# Minibinder edits against a Spirochaeta thermophila tetraphosphatase

The target is bis(5'-nucleosyl)-tetraphosphatase (symmetrical) from Spirochaeta thermophila.

Target sequence: MREVHGGLKRLVGPARYRHSLRVATLCREIARREGVSIVSAHVAGLSHDLARDLPRDVLVAFVPCLEDVGKHEVEHPVLLHGAVAAHLLAHVYGLPIPEILEAVRHHTLGAPGLGPLGQILFCADYLEPQRTHISREEAGRILSLPLPDMVCAVVEHMERSGFPVHPVTMEMYRALREERVNAHV

Starting binder: MKKEAMKLFKNLIKNPKDKKKVKKDFKKIIKLLLKMEKAGELSDKEEDKYLDLVDIYFDLAMRN

Here is the predicted structure of the unmutated complex.
Amino acid sequence: MREVHGGLKRLVGPARYRHSLRVATLCREIARREGVSIVSAHVAGLSHDLARDLPRDVLVAFVPCLEDVGKHEVEHPVLLHGAVAAHLLAHVYGLPIPEILEAVRHHTLGAPGLGPLGQILFCADYLEPQRTHISREEAGRILSLPLPDMVCAVVEHMERSGFPVHPVTMEMYRALREERVNAHV
Amino acid sequence: MKKEAMKLFKNLIKNPKDKKKVKKDFKKIIKLLLKMEKAGELSDKEEDKYLDLVDIYFDLAMRN
């Protein structure tokens, strides 16, 4: 078994790297429009899948090093890759930038109260140009929306497509829907 | 700070096998770019250029 911190040699294969480049590019495009740090958005996108190709037993071995591991992550260890990537950014690569760590940690399921950078990454991971679960026309329509509405449209598309939508993702969705209703009343 | 950024990018390419140095310089360039962004010292084109160079850093530091 590899060491938790010092034994990792190759984290990202070519296909994962190319996906991460597409996500990073889309993240900075959204961030530029939304007035969010473009550097932070690019770094979050570039690094979000840093641990994605790690074996399940390696991901689980990181759990003692992680803060606030939820039951959903324990039950589905593949969901740990965001938390592990954030840990690697902070402690191996020396980038403990809170908004980046939050975005990377929660990029798969989202979270209630997720900040703008995290919302950008959540959407970009779903919408990047090579994704086959969504048409380019529909992705373009969703990308034209303001950021809170963009997140809601992504979750709605997941539901329409038969994509499993985790209860944490639905909590985020409902919170954002409630904010939109209150802002328009 | 633009000259400092380009010096860091050049130093990275010169010593790509020193993983400890590459990780250290990656941290430095990201922090420098954030500082320049906050200071309003990056045009959109310059920011895109530097972030495209960051991709090379990532490839050397984290994939290889």

All structures and binding outcomes here are computed predictions, with no affinity measurements behind them.

## Helix 3 and its neighbours

What does E47D+V54Y+F58L do to the starting binder, the first incumbent?

Result: Predicted affinity decreases sharply. The binder's F58 rests against target Y17, L46, S47 and L50, whereas leucine reaches only Y17, probably underfilling this largely hydrophobic patch. Binder Y54 finds no lasting partner, and D47 keeps the contact with target I38.

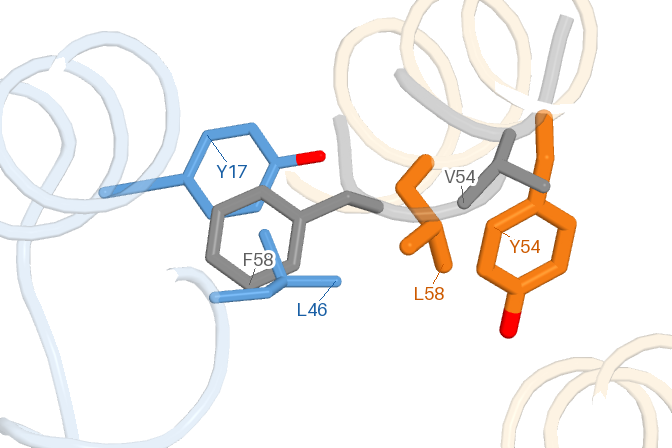
F58L and V54Y near target Y17 and L46, with the old binder overlaid on the new pose, old side chains gray, new ones orange and target residues blue. The close-ups each come from a single predicted structure, whose polar contacts are dashed; the discussion ignores those that don't recur across predictions.

How does L51M+D55N+F58K compare?

Result: It is expected to reduce affinity greatly. Binder K58 hydrogen-bonds to the backbone of target L46 but gives up Y17 and L50, and its charge may suit this patch poorly. Binder M51 loses target I38 and V39, while N55 preserves the aspartate's contacts.

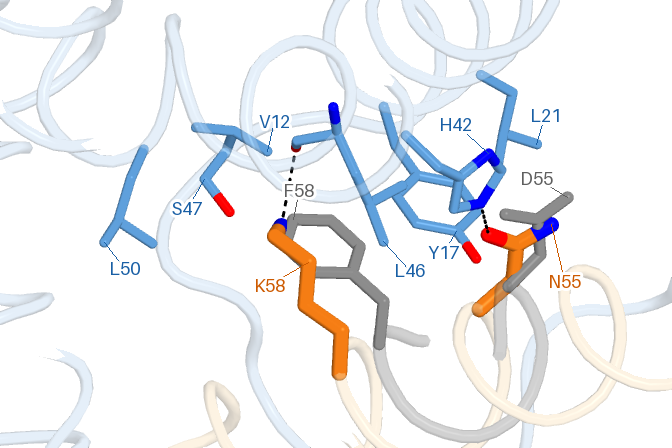
D55N and F58K with target Y17, H42, L46 and L50.

What happens with N11D+K31F+D59E?

Result: Predicted affinity increases, making this the incumbent. Binder K31 only grazes target G94, but phenylalanine lies against L95 and I97, a natural hydrophobic match. The longer binder E59 retains target Y17 and adds L8, while position 11 stays off the interface. Either new contact could contribute.

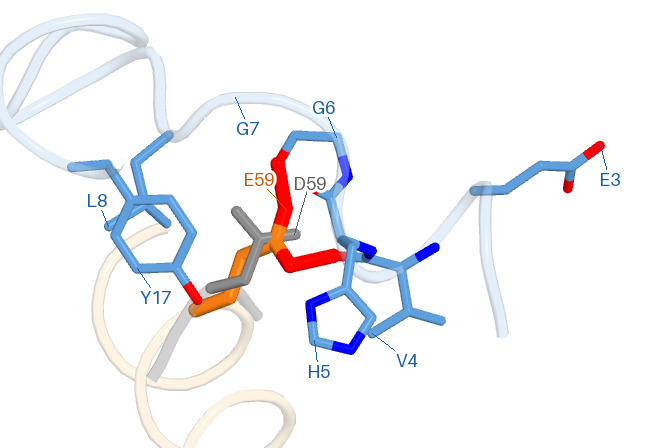
D59E beside target L8 and Y17.

Where does F26A+L60I+M62V+R63F lead?

Result: Predicted affinity is essentially unchanged, and the incumbent stays. Binder F63 gains target V12, Y17, L46 and L50, plus a backbone hydrogen bond to R10. Possibly offsetting this, binder A26 loses target L95, V62 loses L50, and F58 loses Y17 and S47. Binder position 60 has no stable contact either way.

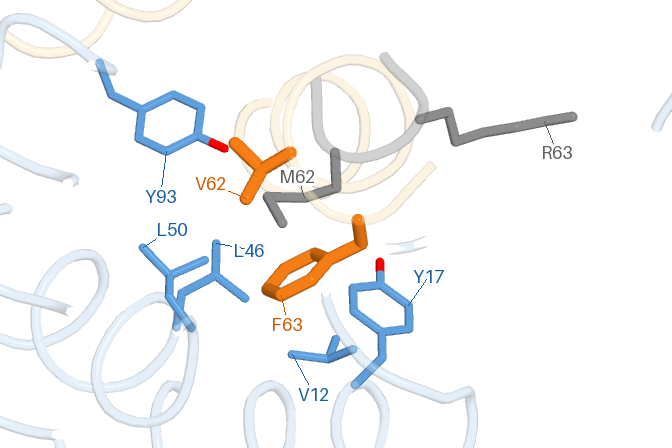
R63F and M62V near target V12, Y17, L46, L50 and Y93, with the old binder overlaid on the new pose.

What is the effect of D52R+F58L+A61R+R63Q?

Result: A large decrease in affinity is predicted. Binder D52 forms a salt bridge with target R28, which the like-charged R52 cannot replace, and L58 holds only target L46. Both losses plausibly outweigh binder R61's new contact with target Y93. Binder Q63 has no steady partner.

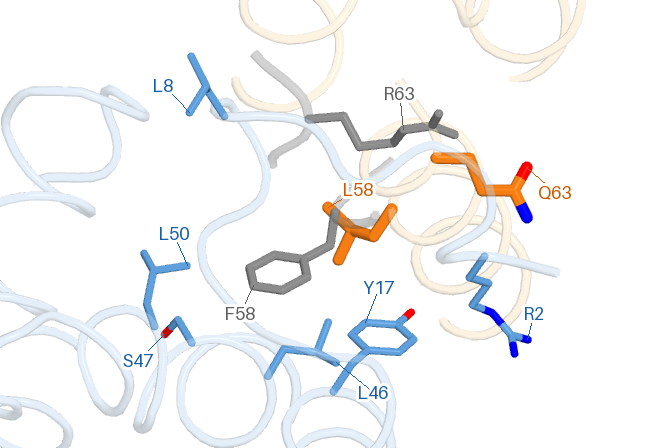
F58L and R63Q with target Y17, L46, S47 and L50.

## The hydrophobic faces of helices 2 and 3

How does the binder respond to I30L+F31W+L33Y+E59K?

Result: Predicted affinity falls steeply, and no reliable pose emerges. In the incumbent, binder I30, F31 and L33 cover target V43, L95, I97 and V39, while E59 meets L8 and Y17. Larger rings may crowd the hydrophobic surface, or the charge reversal may matter, but the new contacts are unknown.

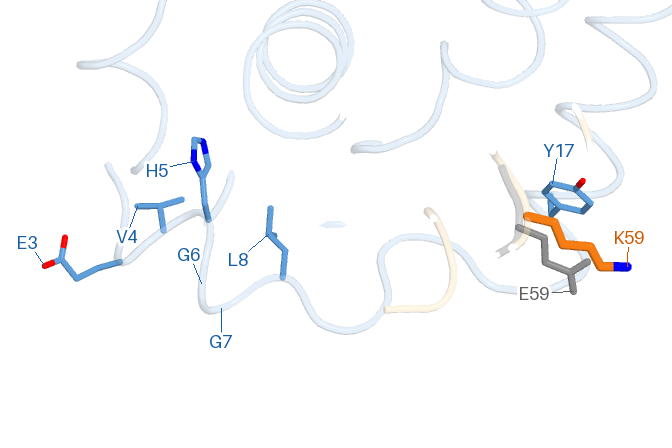
E59K near target L8 and Y17.

What about I30L+D44E+F58V?

Result: This design is expected to reduce affinity substantially. Binder L30 still meets target V43 and L95, and E44 keeps the salt bridge to target R32. The clearest change is binder V58, which retains only target Y17, suggesting that valine is too small to span the patch.

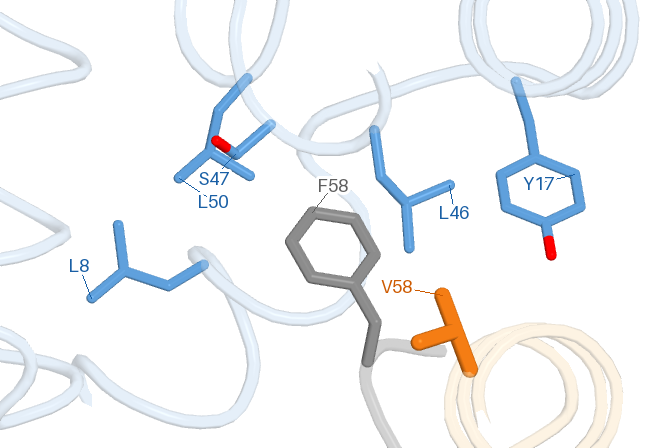
F58V with target Y17, L46, S47 and L50.

What follows from K27H+L33F+D55Y?

Result: Predicted affinity drops heavily, with the binder's placement left uncertain. The incumbent's D55 hydrogen-bonds to target H42, has a backbone hydrogen bond with Y17 and touches L21, a site where tyrosine might not fit. The other edits alter contacts with target G94 and V39, so the cause is unresolved.

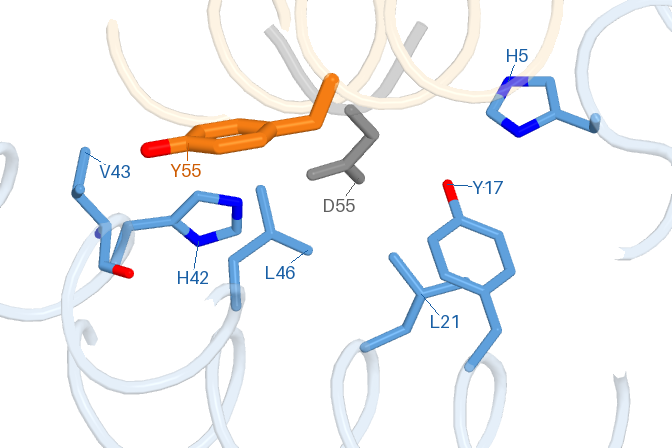
D55Y near target Y17, L21 and H42, with the variant overlaid on the earlier pose.

How does F31L+D55E+L60F fare?

Result: Predicted affinity decreases. Binder L31 keeps target L95 but no longer reaches I97, a possible cause. Binder E55 retains the hydrogen bonds and adds a salt bridge to target R28, which does not rescue the design. Binder F60 makes no lasting contact.

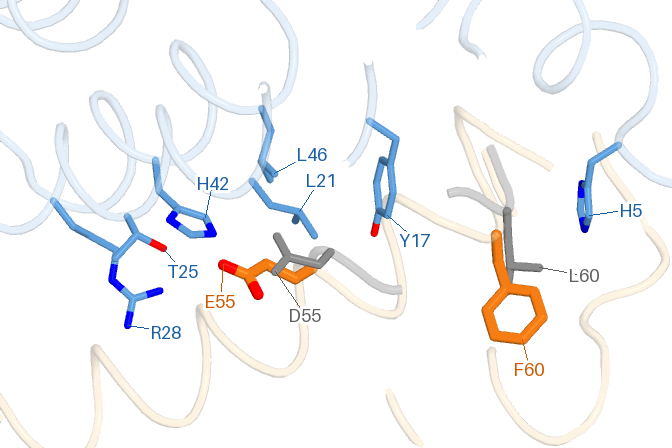
D55E and L60F with target Y17, L21, R28 and H42.

## Around the target's R28, R32 and V39

What does I30M+D48N+D52T+A61M change?

Result: It is expected to reduce affinity. Neutral side chains at binder 48 and 52 give up their salt bridges to target R28, and 48 also loses R32, probably loosening this charged edge. The pose shifts, and binder F31 leaves target L95. Binder M30 keeps target V43 and L95, while M61 gains Y93.

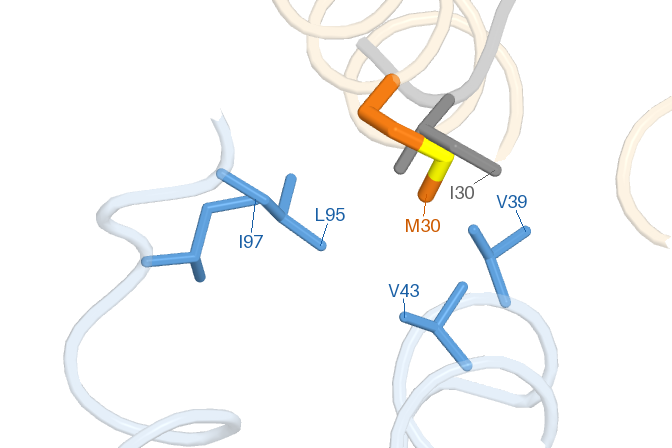
I30M among target V39, V43, L95 and I97.

What comes of E47G+L51I+E59A+M62F?

Result: Predicted affinity goes down. Binder G47 loses target I38, A59 loses L8, and D44 no longer pairs with R32. Glycine may also destabilize the helix. Binder I51 keeps the leucine's partners, and F62 adds backbone hydrogen bonds to target L11 and V12, apparently without making up the difference.

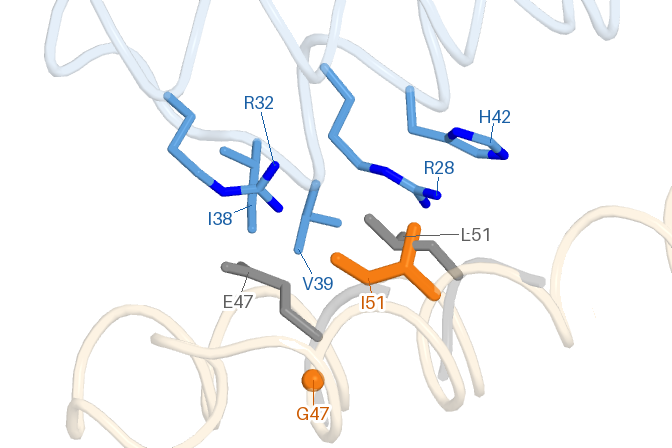
L51I and E47G near target R28, R32, I38, V39 and H42.

Where does F31Y+L34M+D48E+L51I stand?

Result: Predicted affinity is far below the incumbent's. Binder E48 keeps its charge yet loses target R28 and R32, and R32 trades binder D44 for E47, suggesting that geometry matters alongside charge. Binder Y31 loses target L95, and I51 now loses I38 and V39, although M34 gains I97.

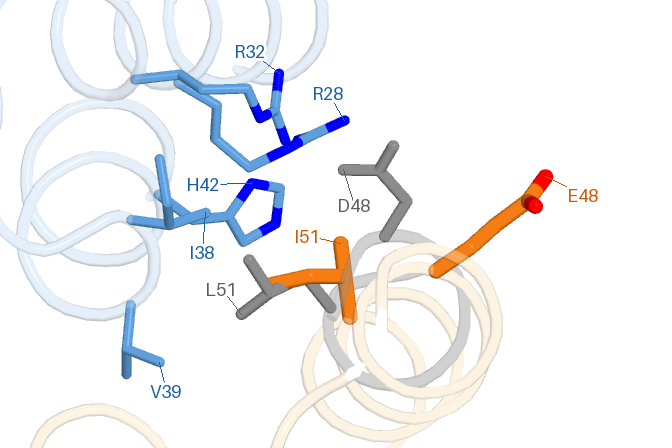
L51I and D48E with target R28, R32, I38, V39 and H42.

How about D48Y+L51N+D52Y+E59M?

Result: These edits are expected to reduce affinity. Neither tyrosine settles against the target, so the salt bridges from binder 48 and 52 disappear, a likely cost. Binder N51 hydrogen-bonds to target H42 but leaves the hydrophobic I38 and V39, and M59 loses L8.

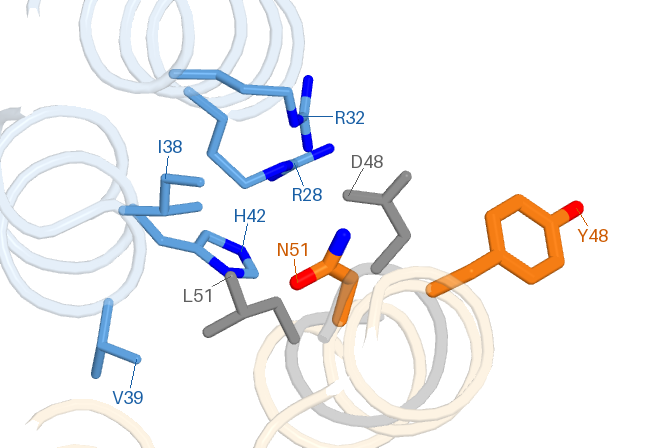
L51N and D48Y beside target R28, R32, I38 and H42.

What does F26Y+I30Y+E37M do?

Result: Predicted affinity decreases greatly, and the binding arrangement cannot be trusted. The incumbent's E37 hydrogen-bonds to target S37 and the backbone of I38 and V39, which methionine cannot reproduce. The tyrosines might also crowd target V43 and L95, or bury polar hydroxyls there.

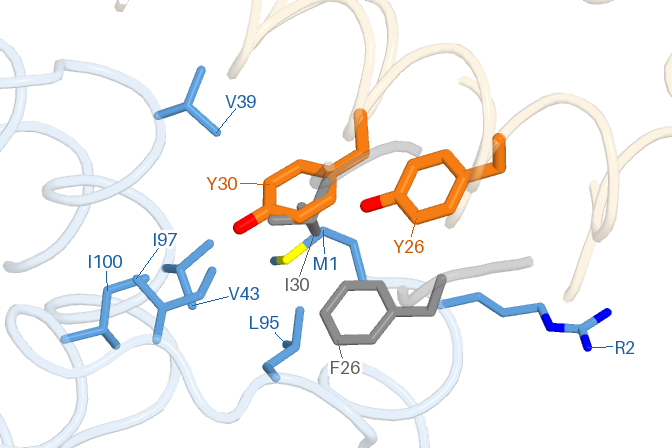
I30Y and F26Y near target V39, V43, L95 and I97.

What happens under L34F+E37A+D48N+A61L?

Result: Predicted affinity holds about level, so the incumbent remains. Binder A37 gives up the hydrogen bonds and N48 the salt bridges. In a shifted pose, however, binder F34 extends from target V39 to S40, V43, L95, I97 and I100, L61 meets Y93, and K38 pairs with E99. These gains may balance the losses.

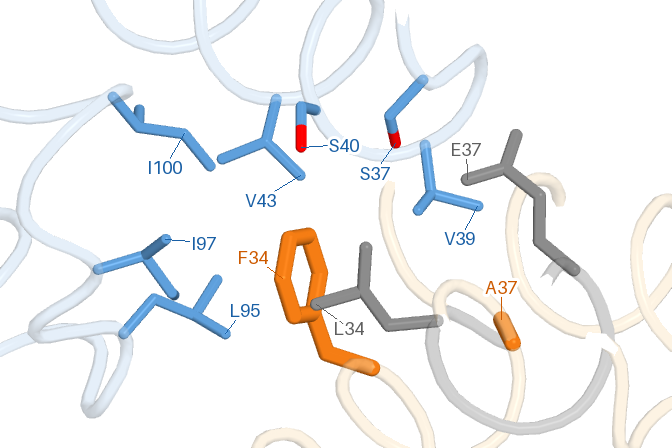
L34F and E37A with target S37, V39, V43, L95 and I97.

## Position 47 and the binder's C-terminal region

How does I13K+K17N+E47Y+M62I compare?

Result: It is expected to enhance affinity and becomes the incumbent. Binder Y47 covers target V39 as well as I38, hydrophobic residues that suit a ring and that binder L51 now leaves. Binder I62 exchanges target L50 and Y93 for V12 and a backbone hydrogen bond with L11. Either edit may help, while binder positions 13 and 17 remain off the interface.

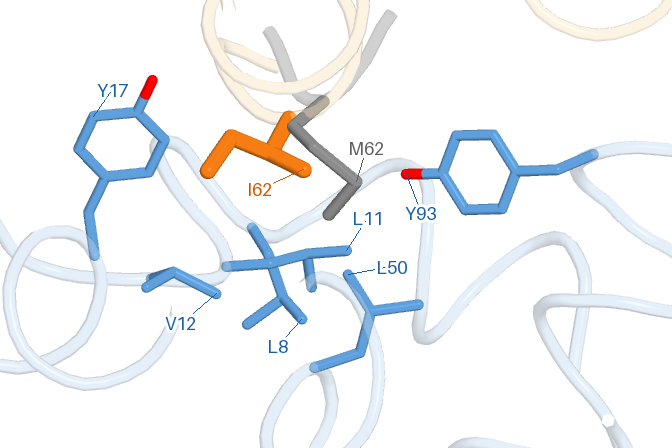
M62I among target L11, V12, L50 and Y93.

What is the outcome of L33Q+R63Q+N64K?

Result: Predicted affinity decreases markedly. Binder Q63 removes a positive charge near target R10, but K64 loses the backbone hydrogen bond with target K9. Binder Q33 still touches target V39, now pairing a polar side chain with a hydrophobic one. These modest contact changes do not fully explain so large a drop.

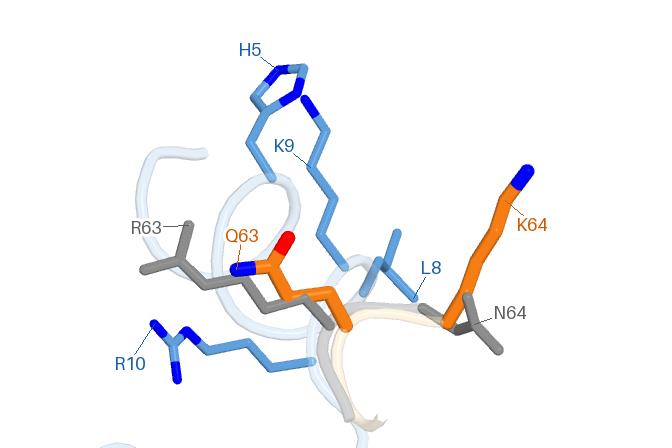
N64K and R63Q near target K9 and R10.

What does E37Q+Y47F+F58L+A61Y bring?

Result: A steep loss of affinity is predicted, without a dependable pose. Glutamine could weaken binder E37's hydrogen bonds around target S37, and leucine at 58 covers less of its patch in earlier designs. The roles of binder F47, formerly against target I38 and V39, and Y61, formerly near Y93, are unknown.

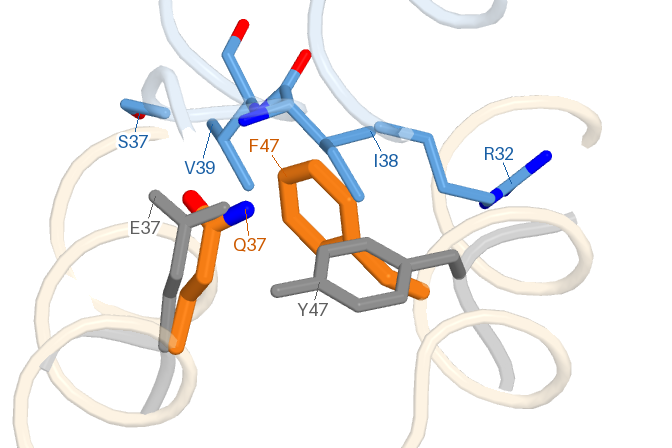
E37Q and Y47F near target S37, I38 and V39, with the variant overlaid on the earlier pose.

## What the predictions favor

The best design carries N11D+K31F+D59E and I13K+K17N+E47Y+M62I. It has a confidently modelled interface and higher predicted affinity than the starting binder.

Final binder: MKKEAMKLFKDLKKNPNDKKKVKKDFKKIIFLLLKMEKAGELSDKEYDKYLDLVDIYFELAIRN

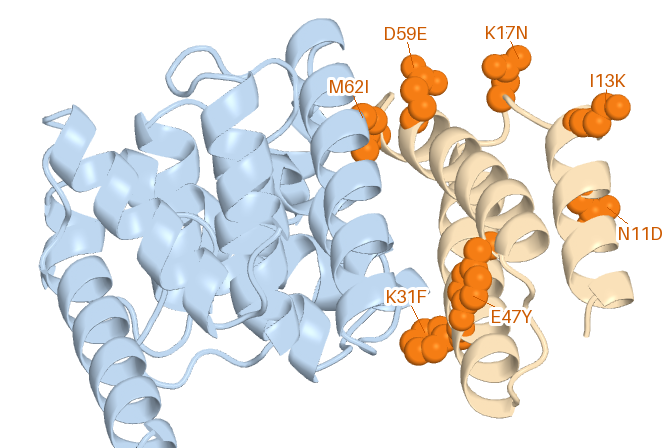
The final complex, with the target pale blue, the binder pale orange and side chains that differ from the start as orange spheres.

Because edits always come in groups, preferences at single positions are inferences. The predictions favor phenylalanine at binder 58, spanning target Y17, L46, S47 and L50. Every design with leucine, valine or lysine there has much lower predicted affinity. They also favor a hydrophobic helix 2 face, with binder F26, I30, F31, L33 and L34 covering target V39, V43, Y93, L95 and I97. Binder Y47 over target I38 and V39, and I62 against V12, arrive together in an improved design.

The favored polar contacts are acidic: binder D44 and D48 at target R32 and R28, D55 at H42, E37 at S37 and the adjoining backbone, and E59, which pairs with R10 in the final model. Binder N64 adds a backbone hydrogen bond to target K9.

The predictions argue against shrinking binder 58, replacing F31 or D55, putting aromatic rings at 30 or 33, and removing the acids at 48 and 52 together. Losing E37 or D48 appears tolerable only in the shifted design where F34 and other residues supply new contacts.